# Variants of a nanobody against a bacterial phosphotransferase EIIB protein

Target sequence: MSQSISASQVNTIIFACEAGMGSSLMSVNALKKKLKAAQVKDVTVVHKPVRDIPSDAQVVVVHKGLAKTAHAKAPNAVIVAFNHFLNDPIFDQLVNAMVTKAEIVGADF

Starting nanobody (VHH) sequence: QLQLVESGGGLVQPGGSLRLSCEASGFVPDNTDDYWYRQAPGKQRELVAFIFSRGFTGYADSVKGRFTISRDNAKNTVYLQMNSLRPEDTAIYYCAKLTIEGLTFNMYWGKGTPVTVSS

This is the structural model for those sequences.
């Protein structure tokens, strides 16, 4: 069952990675730049290792290979799972939802 | 050389329409996100609309339903169709492109085209 959250309720997006994954920094920076370009003002993007995801996280952005681990750490979080580190379409979908204050729909578990 | 040139601005009566164009040169047409912003006197620049490289579009609440962004990759041109114009739409309109260059994202701006909505 997929989970969702209204973008209007989201204050923090956790971008989660495996420790030592340098390529995730490119993905974090891409997301931050798209949010800035779209003038999304009320959200903070926080980059953390998967092991450090708070159990009360709202939205967790994570590579698809880590999605189940992220879900285990924050079972109630909406998990936005990407495949391509540089410019995955899911980043565009997330930014669009944040701009339009739409529902963010996460992965199924 | 990377260049964005806006056109189509001008003076129009309330309720009228304008179509802005943003012609790009030196960019790869299918790998950029495109934006329209506007800035009214004494105000901060605000997002009007975007169209992402993969075709997702979004609009500011103040223009939703009245403005439409579109793109013609063959002409390397992005459009903003503005209908049902109101005096509060008066601003300088800027197009912008977010490009991927190597491992970085860079934003490029046009010079702006003025739009005045007045009786």
């Amino acid at each position: 069952m997929s989970q969702s959250i209204s973008a209007s309720q989201v204050n923090t997006i956790i971008f989660a990675c495996e420790a030592g994954m340098g390529s995730s920094l490119m993905s974090v920076n891409a997301l931050k730049k798209k949010l800035k370009a779209a003038q999304v003002k009320d959200v903070t993007v926080v980059h953390k290792p998967v092991r450090d995801i708070p159990s009360d996280a709202q939205v967790v952005v994570v590579h698809k290979g880590l999605a189940k681990t992220a879900h285990a750490k924050a079972p109630n979080a909406v998990i936005v799972a990407f495949n391509h580190f540089l410019n995955d379409p899911i980043f565009d979908q997330l930014v669009n939802a944040m701009v339009t204050k739409a529902e963010i729909v996460g992965a199924d578990f | 050389q990377l260049q964005l040139v806006e056109s189509g601005g001008g003076l129009v009566q309330p309720g009228g329409s304008l179509r802005l164009s943003c012609e790009a040169s030196g960019f790869v047409p299918d790998n950029t996100d495109d934006y329209w912003y506007r800035q009214a006197p004494g105000k901060q620049r605000e997002l009007v609309a975007f169209i992402f490289s993969r075709g997702f579009t979004g609009y500011a609440d103040s223009v939703k339903g009245r403005f439409t962004i579109s793109r013609d990759n063959a002409k390397n041109t992005v459009y903003l169709q503005m209908n049902s114009l109101r005096p509060e739409d008066t601003a300088i309109y800027y197009c912008a492109k977010l490009t991927i260059e190597g491992l970085t994202f860079n934003m490029y701006w046009g010079k702006g085209t003025p739009v005045t909505v007045s009786s």

The target was a bacterial protein containing a phosphotransferase system EIIB type 2/3 domain. The site comprised two helical stretches, Met26 to Ala38 and Asp92 to Thr100, and loop residues Gln39, Leu86 and Asn87. Numbering is sequential along each chain and follows no antibody scheme. All structures and binding effects were computed by a model, not measured.

In the starting design, CDR1 faced target Lys34 and Ala37, while CDR2 lay against the region from target Asn87 to Val99. CDR3 met the first helical stretch and target Leu86, and the framework contacted target Ala37 to Gln39. Every swap was made in the binder.

## Trial 1: Leu103Gly

According to the model, Leu103Gly likely had little effect on binding. Leu103 in CDR3 had rested against target Met26, whereas glycine only grazed target Met26 and Leu86. Losing the whole side chain at no evident cost suggested that this hydrophobic contact contributed little. The starting design remained the running best.

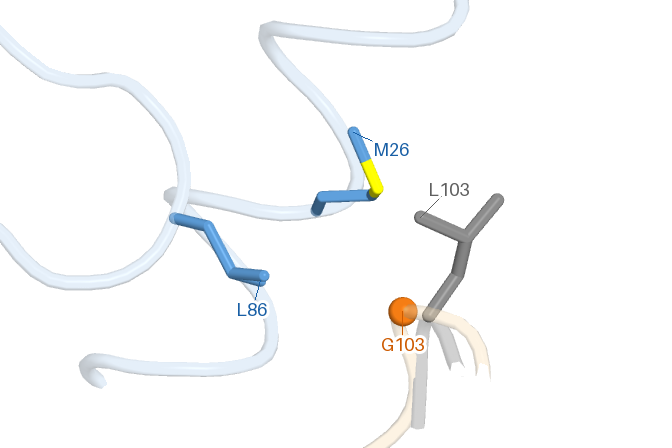
Leu103Gly, with the old side chain in gray, the new residue in orange and target Met26 and Leu86 in blue. These views use one predicted model apiece and draw its polar contacts as dashes; the description keeps to bonds found in a majority of the models.

## Trial 2: Phe56Ile

Carrying Phe56Ile, the nanobody was predicted to be a stronger binder than the running best. Phe56 in CDR2 had lain against target Asp92 and Gln93. Isoleucine kept both contacts and added target Asn96, perhaps because a compact, branched side chain fitted the helix surface better than a flat ring. The swap was carried forward.

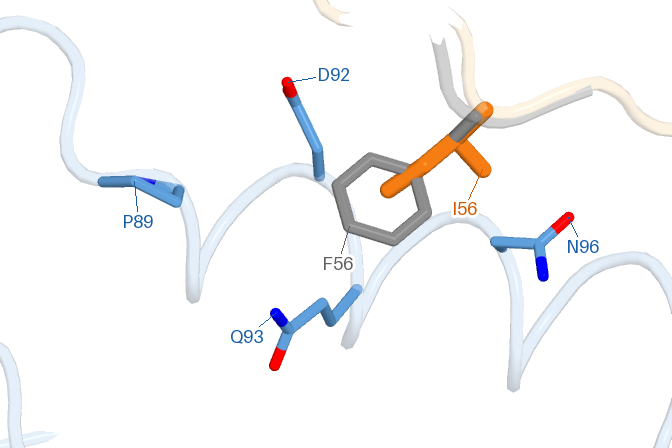
Phe56Ile beside target Pro89, Asp92, Gln93 and Asn96.

## Trial 3: Phe52Lys

Applied to this binder, Phe52Lys was predicted to be highly detrimental to binding. Phe52 in CDR2 had packed against target Asp92 and Val95, and the variant could not be placed reliably on the target. Although lysine could in principle pair with aspartate, the ring's nonpolar surface appeared to matter more. The swap was discarded.

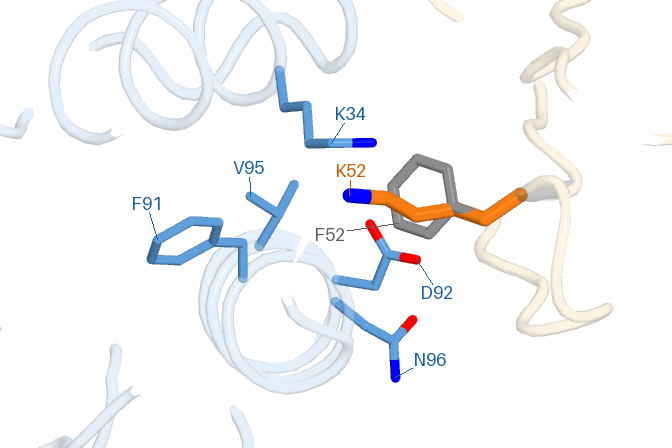
Phe52Lys laid onto the earlier design's pose, with target Lys34, Phe91, Asp92, Val95 and Asn96.

## Trial 4: Ile56Tyr

The model indicated that Ile56Tyr likely diminished binding. Tyrosine retained the contacts with target Asp92 and Gln93 and hydrogen-bonded to the latter, but no longer reached target Asn96. Both aromatic residues thus ranked below isoleucine, suggesting that shape counted for more here than an added hydrogen bond. Ile56 was retained.

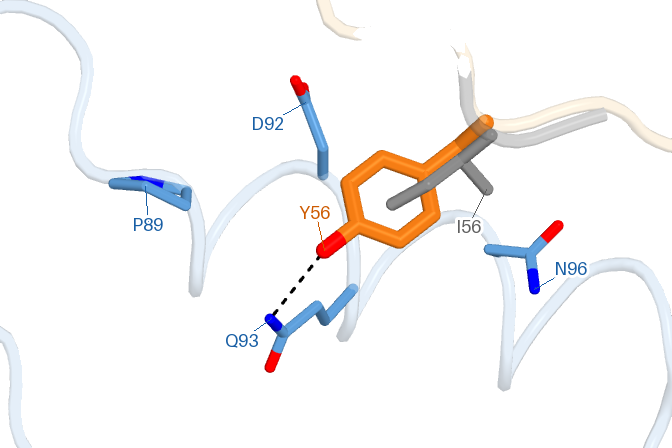
Ile56Tyr beside target Pro89, Asp92, Gln93 and Asn96.

## Trial 5: Asp33Glu + Arg54Gln

With Asp33Glu + Arg54Gln, the nanobody was expected to bind far more weakly than the running best. Asp33 in CDR1 had formed a salt bridge with target Lys34. Arg54 in CDR2 had hydrogen-bonded to the backbone of target Asn87 and touched target Pro89. Glutamate preserved the charge on a longer side chain, while glutamine removed a positive charge. No dependable complex emerged, and the loss could not be assigned to either swap. Neither was kept.

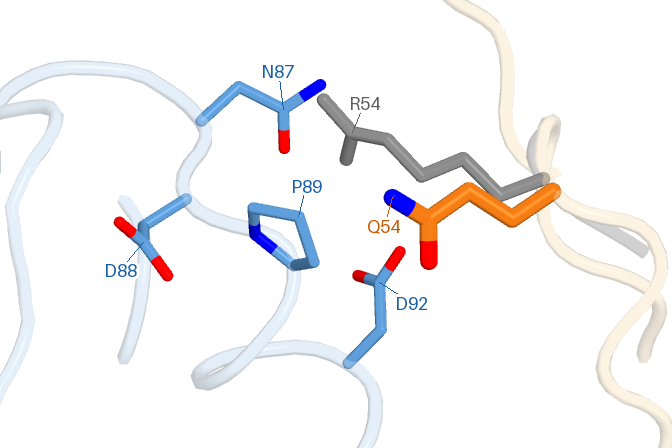
Arg54Gln laid onto the earlier design's pose, with target Asn87, Asp88, Pro89 and Asp92.

## Trial 6: Tyr35Ile + Phe52Lys

In this binder, Tyr35Ile + Phe52Lys was predicted to harm binding severely. The pair removed the CDR1 ring lying on target Ala37 and the CDR2 ring on target Asp92 and Val95, and the new contacts were uncertain. Phe52Lys had caused a large loss alone, so the trial said little about Tyr35Ile. The running best was unchanged.

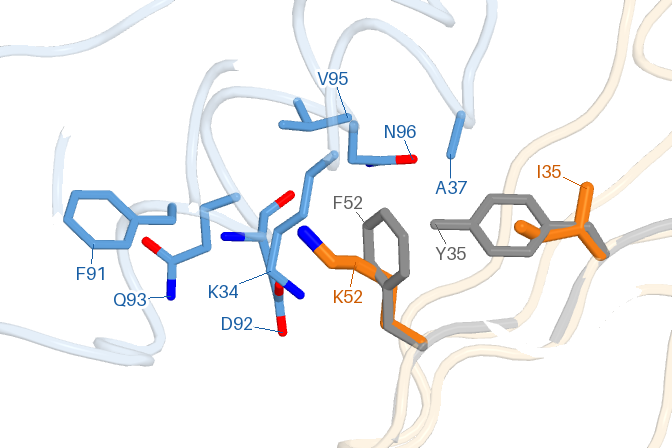
Tyr35Ile + Phe52Lys laid onto the earlier design's pose, near target Lys34, Ala37, Asp92 and Val95.

## Trial 7: Gly58Asn

By the model's account, Gly58Asn likely enhanced binding greatly. Gly58 in CDR2 had made only marginal contact with target Asn96, and asparagine formed a hydrogen bond to it. Amide groups can both donate and accept hydrogen bonds, which makes two asparagines compatible partners. The new bond plausibly explained the gain, which came even though binder Ile56 lost its packing against target Asp92, Gln93 and Asn96. The variant became the running best.

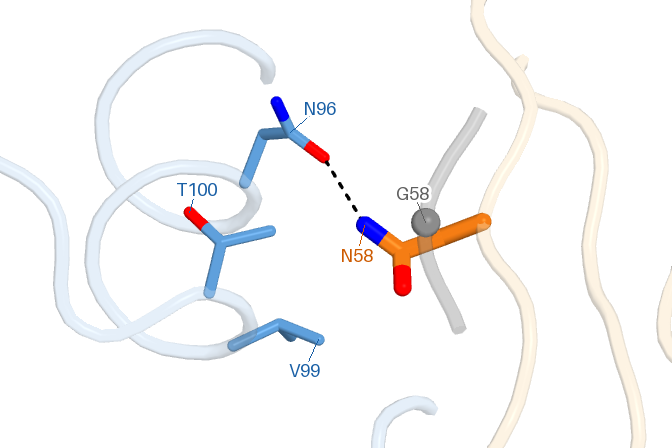
Gly58Asn beside target Asn96, Val99 and Thr100.

## Trial 8: Tyr35Glu + Phe52His

Carrying Tyr35Glu + Phe52His, the nanobody was modelled as a much weaker binder than the running best. A charged side chain replaced the ring on target Ala37, and a smaller, more polar ring replaced the one on target Asp92 and Val95. Lost nonpolar packing was a possible cause, but the binding geometry was unresolved and neither swap was tested alone. Both were dropped.

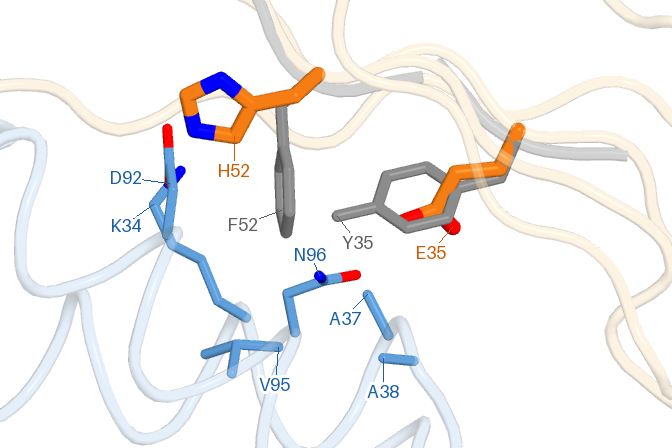
Tyr35Glu + Phe52His laid onto the earlier design's pose, near target Lys34, Ala37, Asp92 and Val95.

## Trial 9: Arg54Ser + Phe105Val

Applied together, Arg54Ser + Phe105Val were predicted to benefit binding. In the running best, Arg54 had contacted target Asn87 and Pro89 and formed a salt bridge with target Asp92. Serine instead sat against that aspartate, making hydrogen bonds through both backbone and side chain. In CDR3, valine kept the contact with target Ala30 and the backbone hydrogen bond to target Lys33, and packed against that lysine instead of target Leu86.

Neighbouring contacts also shifted. Binder Ser53 gained a hydrogen bond to target Asn87, and binder Ile56 returned to target Asp92 and Gln93, while binder Phe50 and Ile100 parted from target Ala38 and Leu86, respectively. The smaller residues may have let the loops settle more favorably, though neither could be credited alone. Both were carried forward.

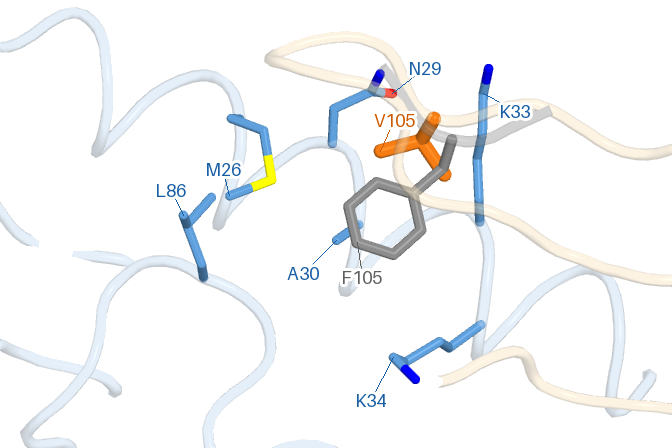
Phe105Val among target Met26, Asn29, Ala30, Lys33, Lys34 and Leu86.

## Trial 10: Phe50Glu + Met107Phe

According to the model, Phe50Glu + Met107Phe likely reduced binding sharply. Phe50 in CDR2 had rested on target Val99, and Met107 in CDR3 on target Ala37. A charge beside the valine or a rigid ring beside the alanine could each have been unfavorable, but there was no trustworthy structure to distinguish them. The pair was rejected.

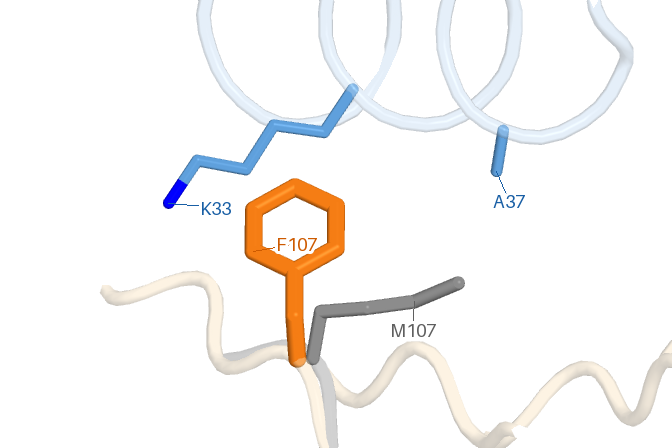
Met107Phe laid onto the earlier design's pose, with target Lys33 and Ala37.

## Trial 11: Phe50Trp

With Phe50Trp, the nanobody was predicted to be a weaker binder than the running best. Tryptophan maintained the contact with target Val99 and also reached target Ala38. These contacts did not explain the decline, although the larger ring may have fitted less comfortably. Phe50 was retained.

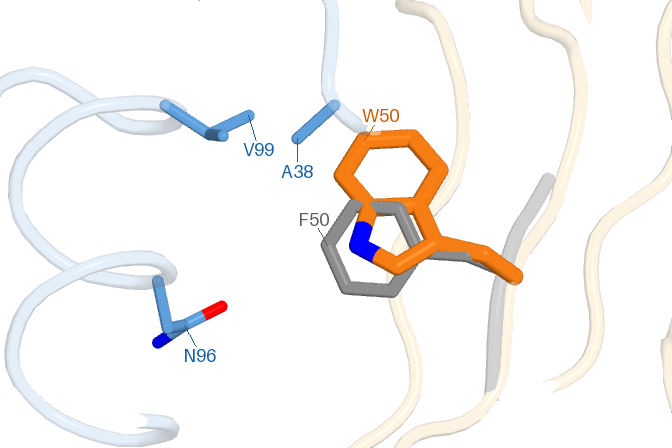
Phe50Trp beside target Ala38, Asn96 and Val99.

## Trial 12: Val105Leu

In this binder, Val105Leu was predicted to be detrimental to binding. Leucine still touched target Ala30 and Lys33, but the backbone hydrogen bond to that lysine disappeared. Binder Leu98 also lost contact with target Lys34, while binder Ile100 regained target Leu86. The larger phenylalanine had supported the same hydrogen bond, so leucine's shape seemed a likelier cause than its size. Val105 stayed.

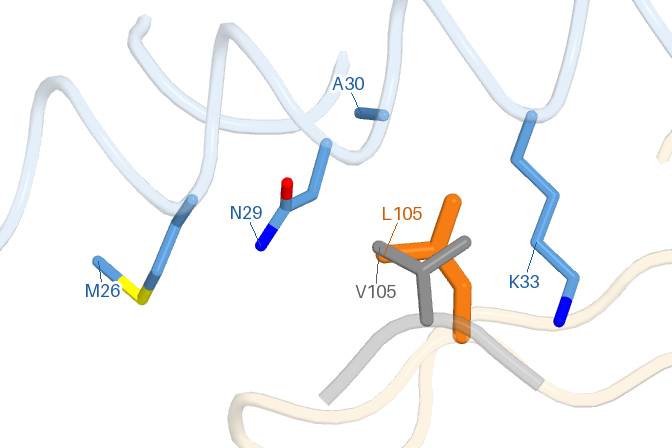
Val105Leu beside target Met26, Asn29, Ala30 and Lys33.

## Trial 13: Asp33Trp

The model indicated that Asp33Trp likely diminished binding greatly. Aspartate had paired with target Lys34 while lying near the like charge of target Asp92. Tryptophan packed against both and hydrogen-bonded to Asp92, but could not form the salt bridge. Binder Ser54 also lost its backbone hydrogen bond to target Asp92, and binder Ile100 left target Asn87, although binder Phe50 gained target Ala38. The lost interactions apparently outweighed the added ones, and the swap was discarded.

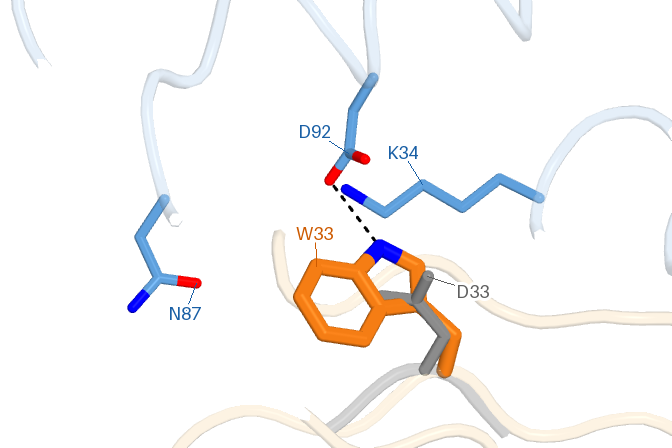
Asp33Trp beside target Lys34, Asn87 and Asp92.

## Trial 14: Asp33Ile + Tyr35His

Carrying Asp33Ile + Tyr35His, the nanobody was expected to be a far weaker binder than the running best. Isoleucine removed the charge that paired with target Lys34, and histidine offered target Ala37 a smaller, more polar ring. The model found no reliable arrangement for the complex. The result was consistent with a need for Asp33 but did not isolate it, and neither swap was kept.

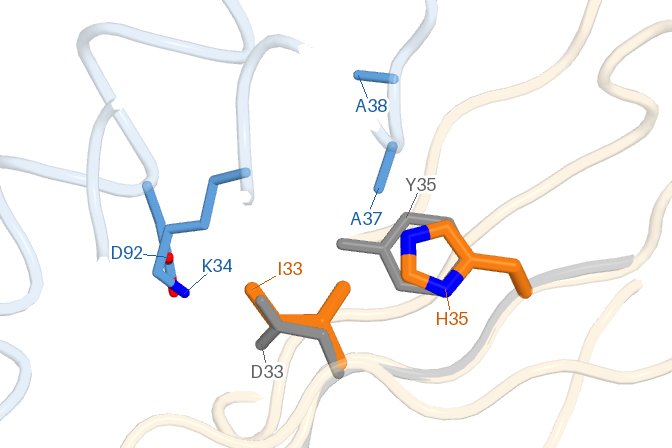
Asp33Ile + Tyr35His laid onto the earlier design's pose, with target Lys34, Ala37, Ala38 and Asp92.

## Trial 15: Tyr35Phe + Ser54Phe

Applied to this binder, Tyr35Phe + Ser54Phe was predicted to be roughly neutral for binding. Phe35 lay on target Ala37 as tyrosine had, suggesting that the hydroxyl was dispensable. Phe54 exchanged the hydrogen bonds with target Asp92 for packing against target Asn87, Asp88 and Pro89. Position 54 may therefore accept either kind of contact, although the two swaps could have offset each other. The running best was unchanged.

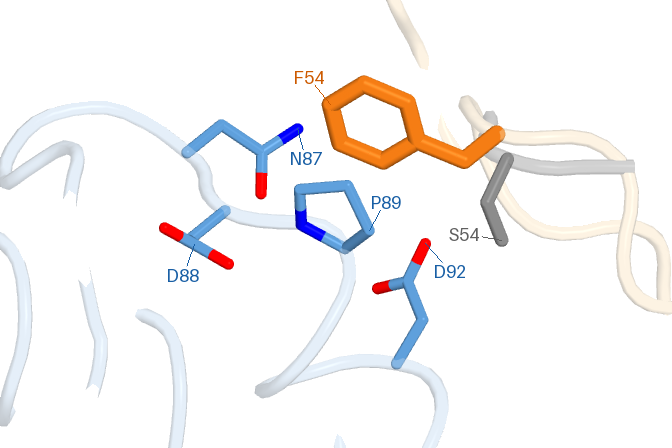
Ser54Phe beside target Asn87, Asp88, Pro89 and Asp92.

## Trial 16: Asp33Arg + Phe52Lys

By the model's account, Asp33Arg + Phe52Lys likely weakened binding severely. Arginine reversed the charge facing target Lys34, and lysine again removed the ring from target Asp92 and Val95. The variant's placement was uncertain. Charge repulsion may have contributed, but Phe52Lys alone had sufficed for a large loss. Both swaps were dropped.

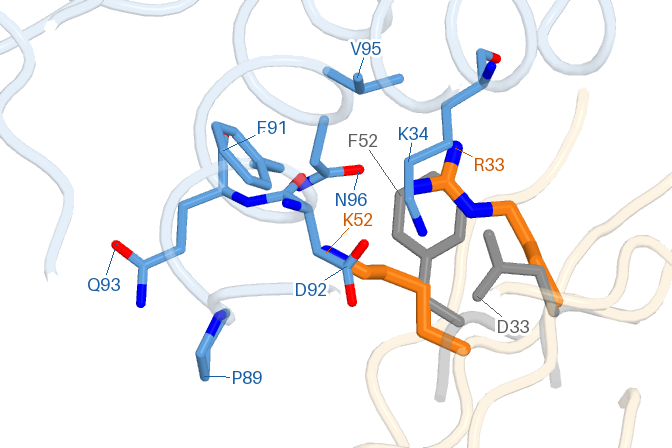
Asp33Arg + Phe52Lys laid onto the earlier design's pose, near target Lys34, Phe91, Asp92 and Val95.

## Trial 17: Phe52Asn + Ile100Lys

With Phe52Asn + Ile100Lys, the nanobody was predicted to bind much more weakly than the running best. Phe52 had covered target Asp92 and Val95, and Ile100 in CDR3 had contacted target Met26 and Asn87. The polar replacements may have undone this packing, but no convincing complex was obtained and their effects could not be separated. Neither was carried forward.

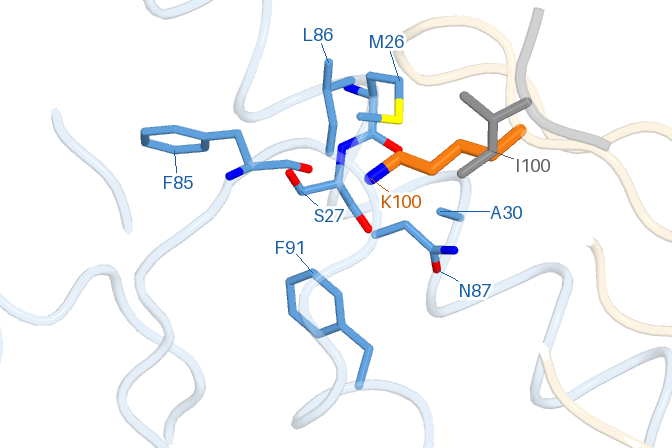
Ile100Lys laid onto the earlier design's pose, near target Met26, Ala30, Leu86 and Asn87.

## The best design

Final sequence: QLQLVESGGGLVQPGGSLRLSCEASGFVPDNTDDYWYRQAPGKQRELVAFIFSSGITNYADSVKGRFTISRDNAKNTVYLQMNSLRPEDTAIYYCAKLTIEGLTVNMYWGKGTPVTVSS

The best design came from trial 9 and differed from the start by Arg54Ser + Phe56Ile + Gly58Asn + Phe105Val. Its predicted binding was far better than that of the starting design, and its interface was modelled with confidence.

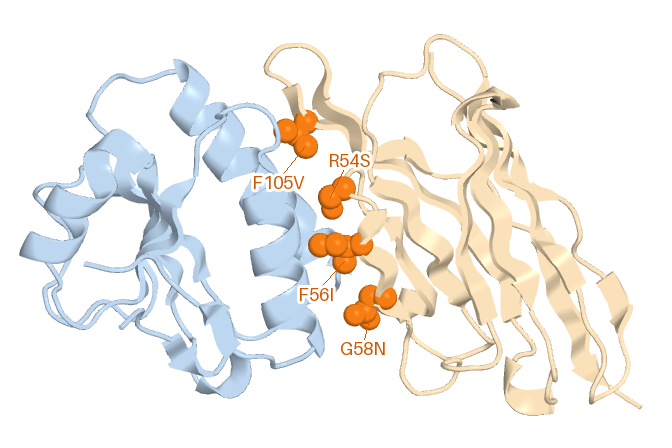
The final complex, with the target in pale blue, the binder in pale orange and the side chains that differ from the start as orange spheres.

## What the target wants from a binder

Along the target helix bearing Asp92 and Asn96, the predictions favored nonpolar packing from CDR2 combined with a well-placed amide. Binder Asn58, hydrogen-bonded to target Asn96, gave the largest gain of any single swap. Isoleucine was preferred to either aromatic residue at binder position 56, and phenylalanine remained the best residue tried at positions 50 and 52, against target Val99 and Val95, respectively.

On the other helix, the predictions favored binder Asp33 paired with target Lys34, and accepted tyrosine or phenylalanine at binder position 35 over target Ala37. Binder Val105, with its backbone bonded to target Lys33, was preferred to leucine, while its advantage over phenylalanine was seen only alongside Arg54Ser. Framework residues Tyr37, Arg45 and Leu47 contacted target Ala37 to Gln39 in both the starting and final designs but were never varied. Binder positions 54 and 103 appeared more tolerant.

The predictions argued against lysine at binder position 52, tryptophan at 33 or 50, and tyrosine at 56. Every variant that replaced binder Asp33 or Phe52 fared far worse, although most carried a second swap. Overall, they favored preserving the salt bridge and close nonpolar fit over adding bulk for extra contacts.